Researcher: The target is the ATPase component of an ABC-type transport system from Thiomonas.

Target sequence: MIDAQQLHIRYGHEEIVKGVQLRLAPGETLALLGPNGCGKTTLLKALCAIHAPHAGSVQVDGQDLFTLSAPERARRIAYVPQQHRLVFAYSVIDVVMMGRLASRGLIARPAADDFAAVHAILHRLGLQGLATRSYAALSGGQRQQVLIARALAQDAPYLLLDEPASSLDFGNQLRLLELLAQLRDDGRAVLFTTHHPDHAFVVASRVILMQAGRFIAQGSPAQCIDRDQLARLYGLAPDHLERTLLAPHWSTHRAMG

Starting minibinder: MSELSEEVKEKADELFSAFGFSYDLEVERALSKYGIPEDDKEKALVKRLEEILEKFEENLKEEEDDYDKKWFSLFIKFIKQILAEIEKQ

Here is the predicted structure of the unmutated complex.
Amino acid sequence: MIDAQQLHIRYGHEEIVKGVQLRLAPGETLALLGPNGCGKTTLLKALCAIHAPHAGSVQVDGQDLFTLSAPERARRIAYVPQQHRLVFAYSVIDVVMMGRLASRGLIARPAADDFAAVHAILHRLGLQGLATRSYAALSGGQRQQVLIARALAQDAPYLLLDEPASSLDFGNQLRLLELLAQLRDDGRAVLFTTHHPDHAFVVASRVILMQAGRFIAQGSPAQCIDRDQLARLYGLAPDHLERTLLAPHWSTHRAMG
Amino acid sequence: MSELSEEVKEKADELFSAFGFSYDLEVERALSKYGIPEDDKEKALVKRLEEILEKFEENLKEEEDDYDKKWFSLFIKFIKQILAEIEKQ
């Protein structure tokens, strides 16, 4: 279980995450919904020890995340960032290989079983034809898939994805949701951020609504995602949603009471 | 007061992240290890990168596997690029 307690996270002088509590259990798929700038990325980075919280704690399977070594963290948590730009000239196979080596330390070297694992992951995602291609030459959707492949190569029980669907066309969004469902069925714990309430309905067992650095609701998709909660989340009057593509869809998912 | 350019920080962060390390923690570790004043994070970064470079160069000299040679050579190149950019500042 990832267990984050009373997290306060600052960026410069501004408090971005304002005392949140979050748990992610094995086999659970948790969706974090909220507007841009509400603190979703900042929170995910703290759950991966990329960014230290000002106050509070994060535990992974009963151990303090910030006392673990980098390889120990990499054996437990894999992170897929929203931004997929890389500044160095990597091939696709190099990027995915980084996931195999993260658990073994800074100067680790590839072994034969690492190559086998990387090729298997590339094949699973339909990327085997791109293995020798430059990462920089890929489309945004292909880059996102390669970063997911890197995260899968870590073979970590916890997977945290930041806006994984944001650069994908509809077909690739469906493939992403199918992958997340497979990872859930394999017993992986998944946390992802999204702007798409429909994605939460498809794969998430639980949803958290985040606004202005705070959690304002959590529960099942059906309990948390309705016209009133979406209006509250985005600062809109509830009747605005009656005129949008979301209103008819969400009214069928509300309790039939 | 900021001694490092955003481009150098981005490159160093990417290098460390490739192996699951945090830029901030590696800089803090070097500050402590070498007794560097907290306001000289550039010196701390240079010291840490030079340590890593030395280890990769040692491994490259002894390595016979073709892919491992390419792997160490790749990161030696990246580290040298970062160090050269710091020197130009």

Modeller: All structures and binding effects here are computed predictions, not laboratory measurements.

Researcher: The binder's Ile52, in helix 3, rests against target Leu106. Where does Ile52→Leu land relative to the start?

Modeller: On par in predicted binding, so Ile52 stays. Leucine reaches the same target residue, suggesting that either hydrophobic shape fits.

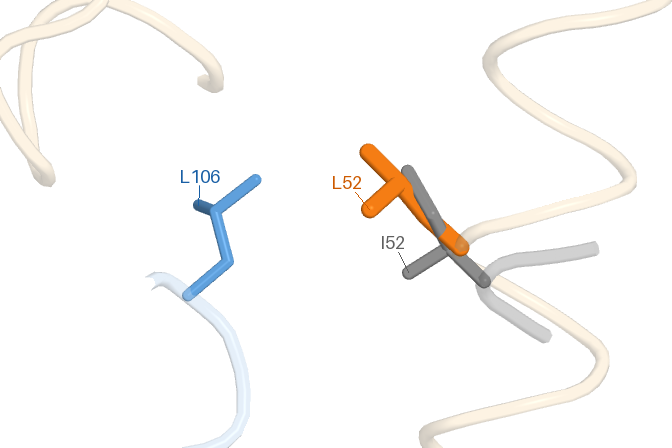
Ile52→Leu beside target Leu106, with the old side chain gray, the new one orange and the target blue. These views use one predicted model apiece and draw its polar contacts as dashes; only those that persist from model to model count as bonds in the text.

Researcher: In the same helix, Phe56 meets target Leu106 and Ile107. What's the binding outcome of Phe56→Tyr?

Modeller: No meaningful shift is predicted, and Phe56 remains. Tyrosine keeps both contacts and hydrogen-bonds to the target's Leu106 backbone, but binder Glu14 loses its hydrogen bond to target Tyr90, possibly offsetting that gain.

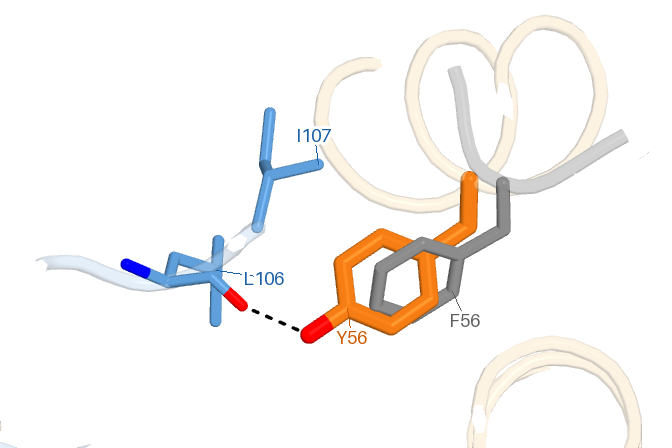
Phe56→Tyr with target Leu106 and Ile107.

Researcher: Binder Leu25, in helix 2, only grazes target Arg73. Does Leu25→Glu leave binding intact?

Modeller: Yes, and predicted binding improves, making this the best design so far. Glutamate forms a salt bridge with that arginine, probably supplying the charge partner that leucine cannot. Binder Phe21 also gains contact with target Pro71 and Gly105, while binder Phe56 and Asp68 ease away from target Leu106 and Arg109, respectively.

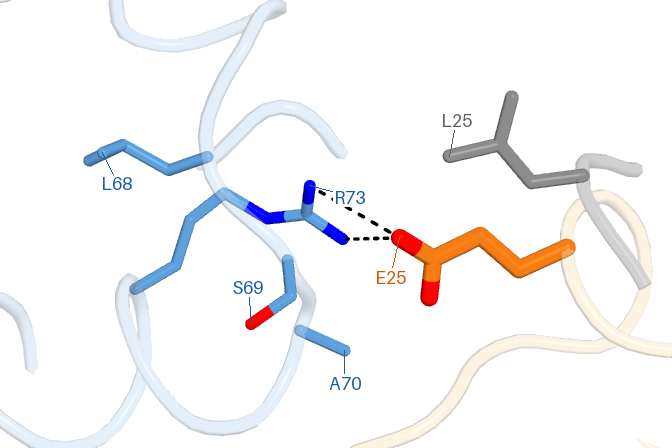
Leu25→Glu with target Leu68, Ser69, Ala70 and Arg73.

Researcher: Binder Phe78, in helix 4, lies against target Phe88 and Tyr90. What does Phe78→Asn do to the strength of the complex?

Modeller: It strengthens the modelled complex and is carried forward with Glu25. Asparagine still touches target Phe88 and hydrogen-bonds to target Tyr90, so a compact polar group may suit this spot. Binder Trp71 also gains a hydrogen bond to the target's Ala108 backbone.

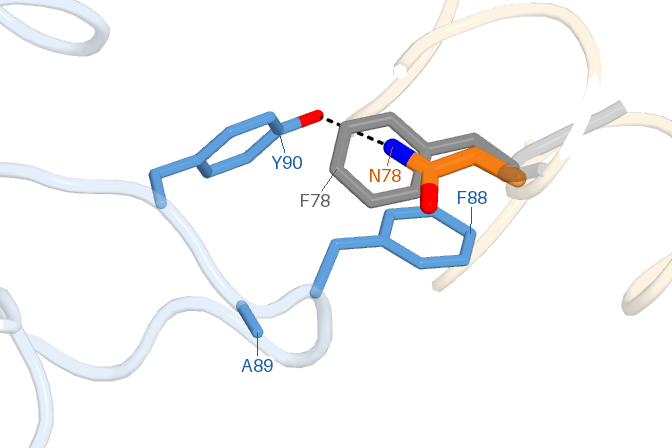
Phe78→Asn with target Phe88, Ala89 and Tyr90.

Researcher: With that asparagine engaging target Phe88 and Tyr90, where does the Asn78→Arg mutant land against the best design so far?

Modeller: Below it in the predictions, so Asn78 stays. Arginine still meets target Phe88, but hydrogen-bonds to the target's Ala89 backbone instead of Tyr90. Its length or charge may fit less well.

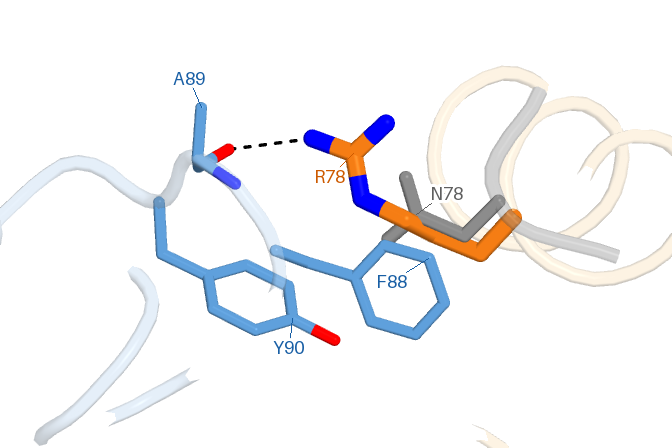
Asn78→Arg with target Phe88, Ala89 and Tyr90.

Researcher: Also in helix 4, Phe72 leans on target Arg109. What's the outcome of Phe72→Leu?

Modeller: A reduction in predicted binding, so the swap is dropped. Leucine hardly reaches the arginine, and binder Trp71 loses its backbone hydrogen bond. The broad aromatic ring probably offers arginine a better surface.

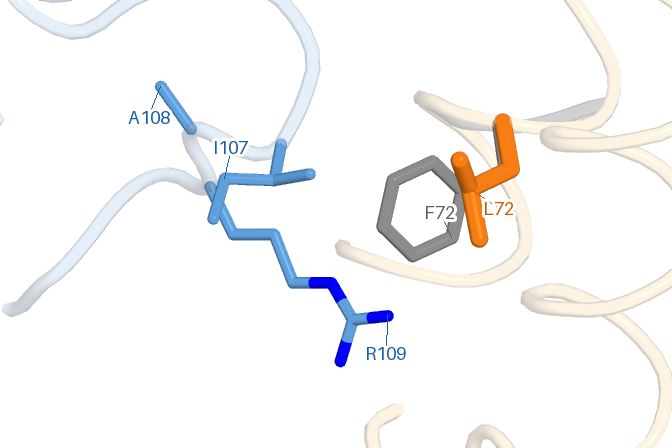
Phe72→Leu with target Ile107, Ala108 and Arg109.

Researcher: Binder Ala18, in helix 1, sits against target Met98. Does Ala18→Gly leave binding intact?

Modeller: No, it impairs predicted binding, and alanine stays. The methionine contact nearly vanishes, although binder Leu74 now reaches target Asp94. Removing the methyl group probably costs both hydrophobic contact and helix stability.

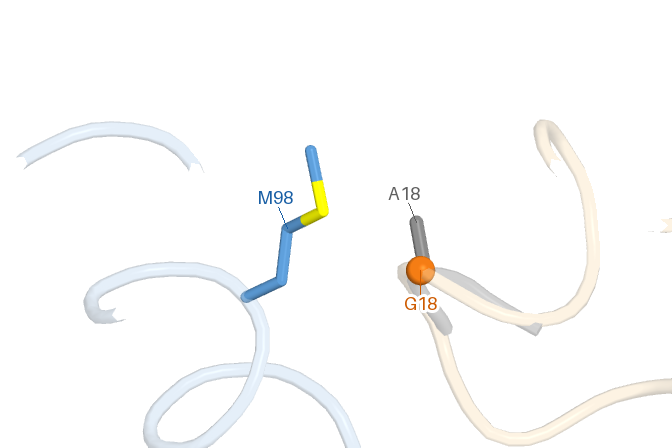
Ala18→Gly with target Met98.

Researcher: Its neighbour Phe19 touches target Leu106. What does Phe19→Ile do to the strength of the complex?

Modeller: Nothing notable is predicted, so Phe19 remains. Isoleucine has no consistent target contact, and binder Trp71 again loses its backbone hydrogen bond, suggesting that neither interaction is essential.

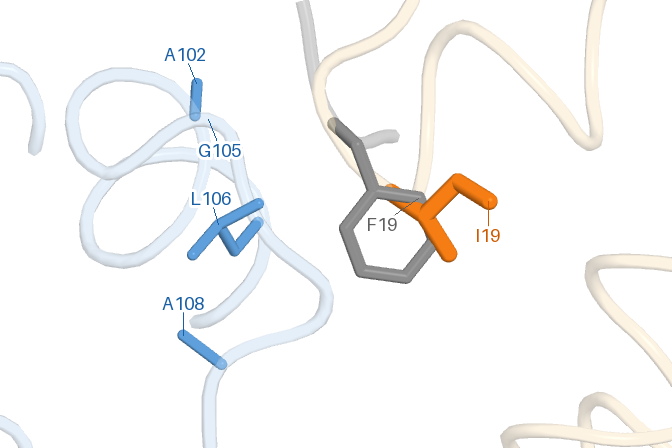
Phe19→Ile with target Ala102, Gly105, Leu106 and Ala108.

Researcher: Phe21, in a binder loop, covers target Ala70, Pro71, Gly105 and Leu106. Where does Phe21→Leu land?

Modeller: On par in predicted binding with the best design so far, which is kept. Leucine only brushes target Ala70 and Leu106, and binder Trp71's hydrogen bond goes, while binder Phe56 regains target Leu106. The contacts don't explain why so much loss is tolerated.

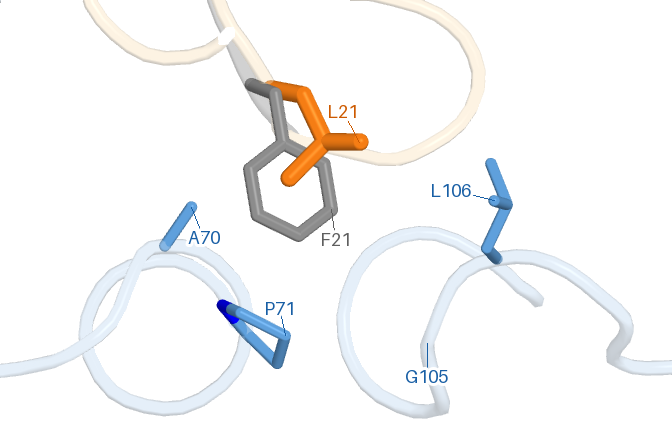
Phe21→Leu with target Ala70, Pro71, Gly105 and Leu106.

Researcher: Binder Asp68, in helix 4, makes only glancing contact with target Arg109 and Pro110. What's the binding outcome of Asp68→Ala?

Modeller: A large predicted improvement, so Ala68 joins Glu25 and Asn78 in the best design so far. Alanine settles against target Arg109, while binder Tyr67 gains target Ile93 and binder Leu74 gains target Asp94. The aspartate forms no salt bridge with the arginine, so a small, helix-favoring residue may allow a closer fit without the cost of burying a charge.

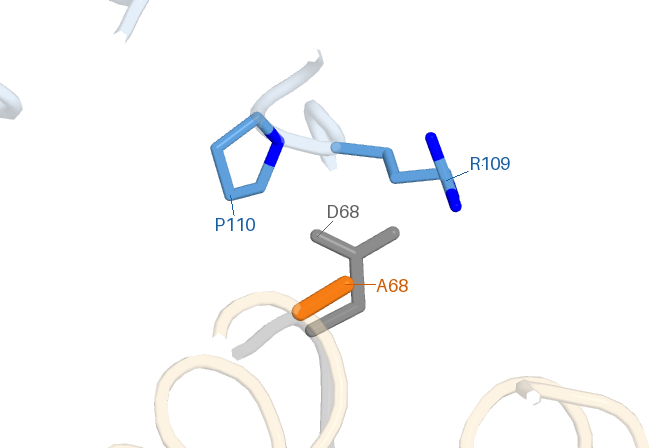
Asp68→Ala with target Arg109 and Pro110.

Researcher: Glu63, in a binder loop, forms a salt bridge with target Arg109. Does Glu63→Tyr leave binding intact?

Modeller: No, computed binding weakens, so Glu63 stays. Tyrosine lies against the arginine but cannot pair with its charge, the likely cost. Binder Tyr67 also loses target Ile93. Binder Asn78's hydrogen bond to target Tyr90, which comes and goes between models, reappears.

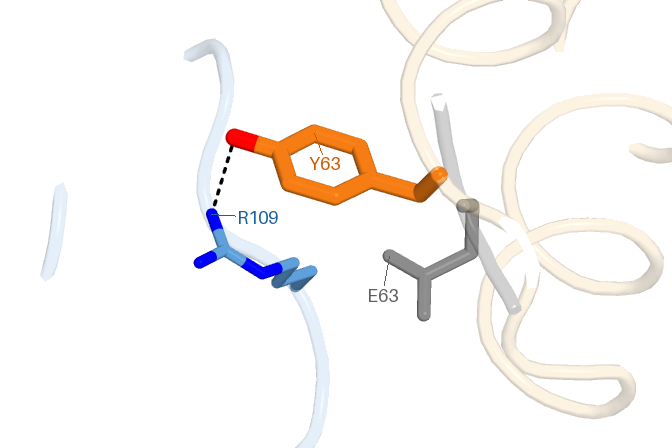
Glu63→Tyr with target Arg109.

Researcher: Binder Tyr67, in helix 4, contacts target Ile93, Met97, Pro110 and Phe115 and hydrogen-bonds to target Asp94. What does Tyr67→Arg do to the complex?

Modeller: Nothing notable to its predicted strength, and Tyr67 is retained. Of those partners, arginine keeps only Phe115, while binder Asn78 hydrogen-bonds to target Tyr90. The contacts leave this tolerance unexplained.

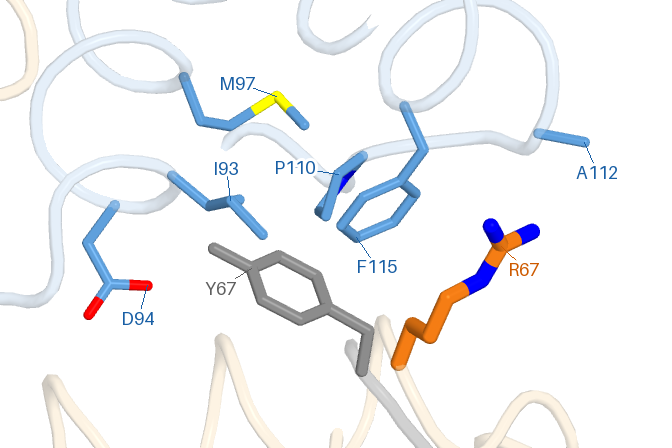
Tyr67→Arg with target Ile93, Asp94, Met97, Pro110 and Phe115.

Researcher: Further along that helix, Leu74 meets target Tyr90 and Asp94. Where does the Leu74→Met mutant land?

Modeller: Level with the best design so far in the predictions, so leucine stays. Methionine touches the same residues and probably fills the space similarly.

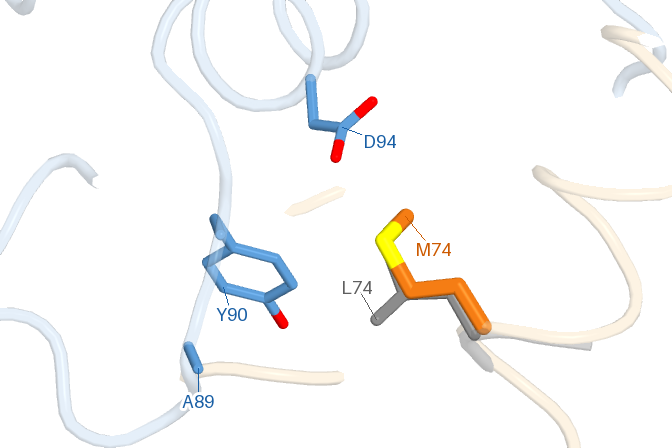
Leu74→Met with target Ala89, Tyr90 and Asp94.

Researcher: Back in binder helix 3, Phe56 now rests only on target Ile107. What's the outcome of Phe56→Leu?

Modeller: No meaningful shift in expected binding, and the swap is not kept. Leucine preserves the contact, so a ring seems unnecessary here.

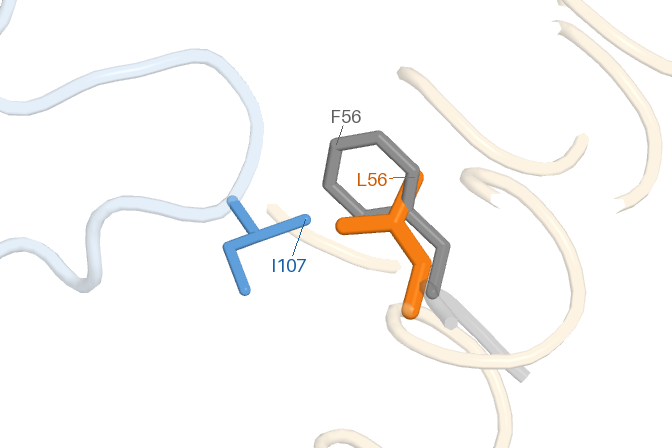
Phe56→Leu with target Ile107.

Researcher: Binder Glu25 has its salt bridge to target Arg73. Does Glu25→Trp leave binding intact?

Modeller: No, it impairs modelled binding, so glutamate stays. Tryptophan merely skims target Ala49, Phe66 and Arg73, and binder Phe21 loses target Pro71 and Gly105. With leucine also inferior, charge pairing appears to matter more here than hydrophobic bulk.

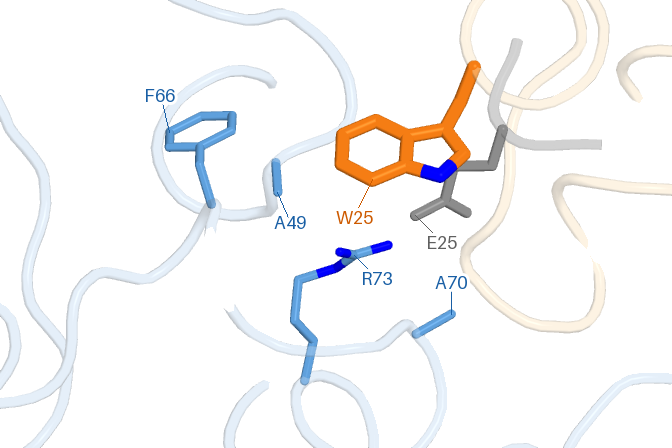
Glu25→Trp with target Ala49, Phe66, Ala70 and Arg73.

Researcher: Binder Asn59, in helix 3, just brushes target Ile107. What does Asn59→Leu do to the strength of the complex?

Modeller: Nothing notable in the predictions, so Asn59 remains. Leucine's contact is just as faint, perhaps because the position is too peripheral for hydrophobicity to help.

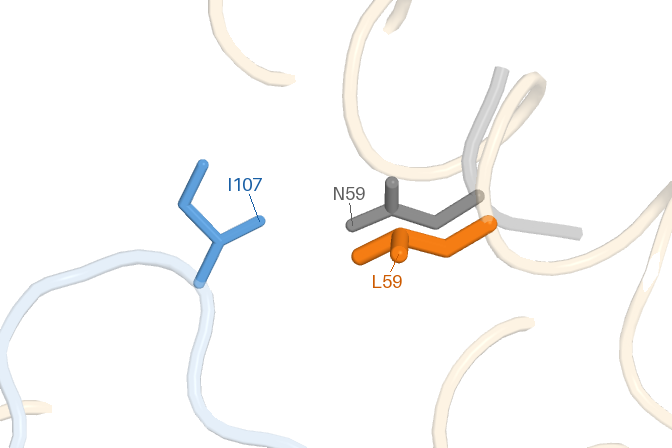
Asn59→Leu with target Ile107.

Researcher: Gly20, in a binder loop, lightly contacts target Ala70, Pro71, Arg73 and Ala102. Where does Gly20→Ile land against the best design so far?

Modeller: Below it in predicted binding, so glycine stays. Isoleucine presses against target Ala74, Ala102 and Gln154, so added contact is not enough. A branched side chain may crowd the site or strain a loop shape that glycine adopts easily.

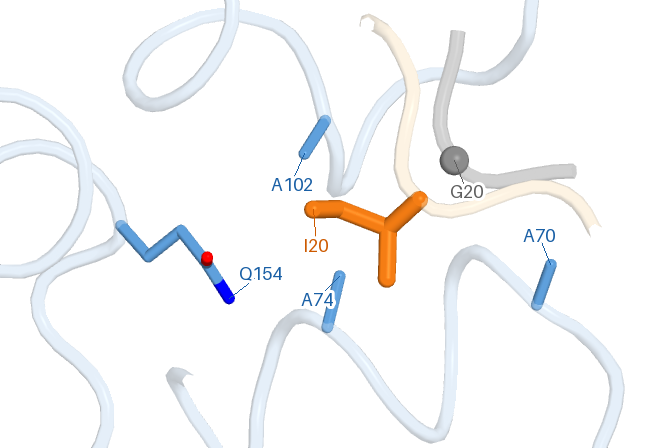
Gly20→Ile with target Ala70, Ala74, Ala102 and Gln154.

Researcher: Which design ranks highest overall?

Modeller: The Leu25→Glu/Asp68→Ala/Phe78→Asn mutant, with far better predicted binding than the start and a confidently modelled interface.

Its sequence: MSELSEEVKEKADELFSAFGFSYDEEVERALSKYGIPEDDKEKALVKRLEEILEKFEENLKEEEDDYAKKWFSLFIKNIKQILAEIEKQ

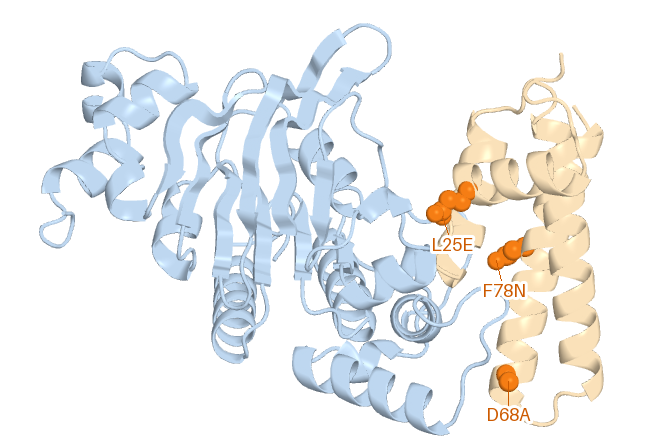
The final complex, with the target pale blue, the binder pale orange and the side chains that differ from the start as orange spheres.

Researcher: What does this target want from a binder?

Modeller: The predictions favor a hydrophobic centre supported by salt bridges. Binder Trp71 and Ala18 meet the target helix around Met98. Binder Glu14 hydrogen-bonds to the backbone of target Val87 and Phe88, and binder Glu10, Glu25 and Glu63 pair with target Arg85, Arg73 and Arg109, respectively. The roles of binder Glu10, Glu14 and Trp71 rest on modelled contacts alone.

On the binder, the favored choices are glutamate at 25 and 63, alanine at 18 and 68, an aromatic ring at 72, compact polar asparagine at 78 and glycine at 20. Positions 19, 21, 52, 56, 59, 67 and 74 tolerate the swaps tried. The predictions argue against trading salt bridges for bulk, shrinking 18 or 72, or placing isoleucine at 20, aspartate at 68, or phenylalanine or arginine at 78.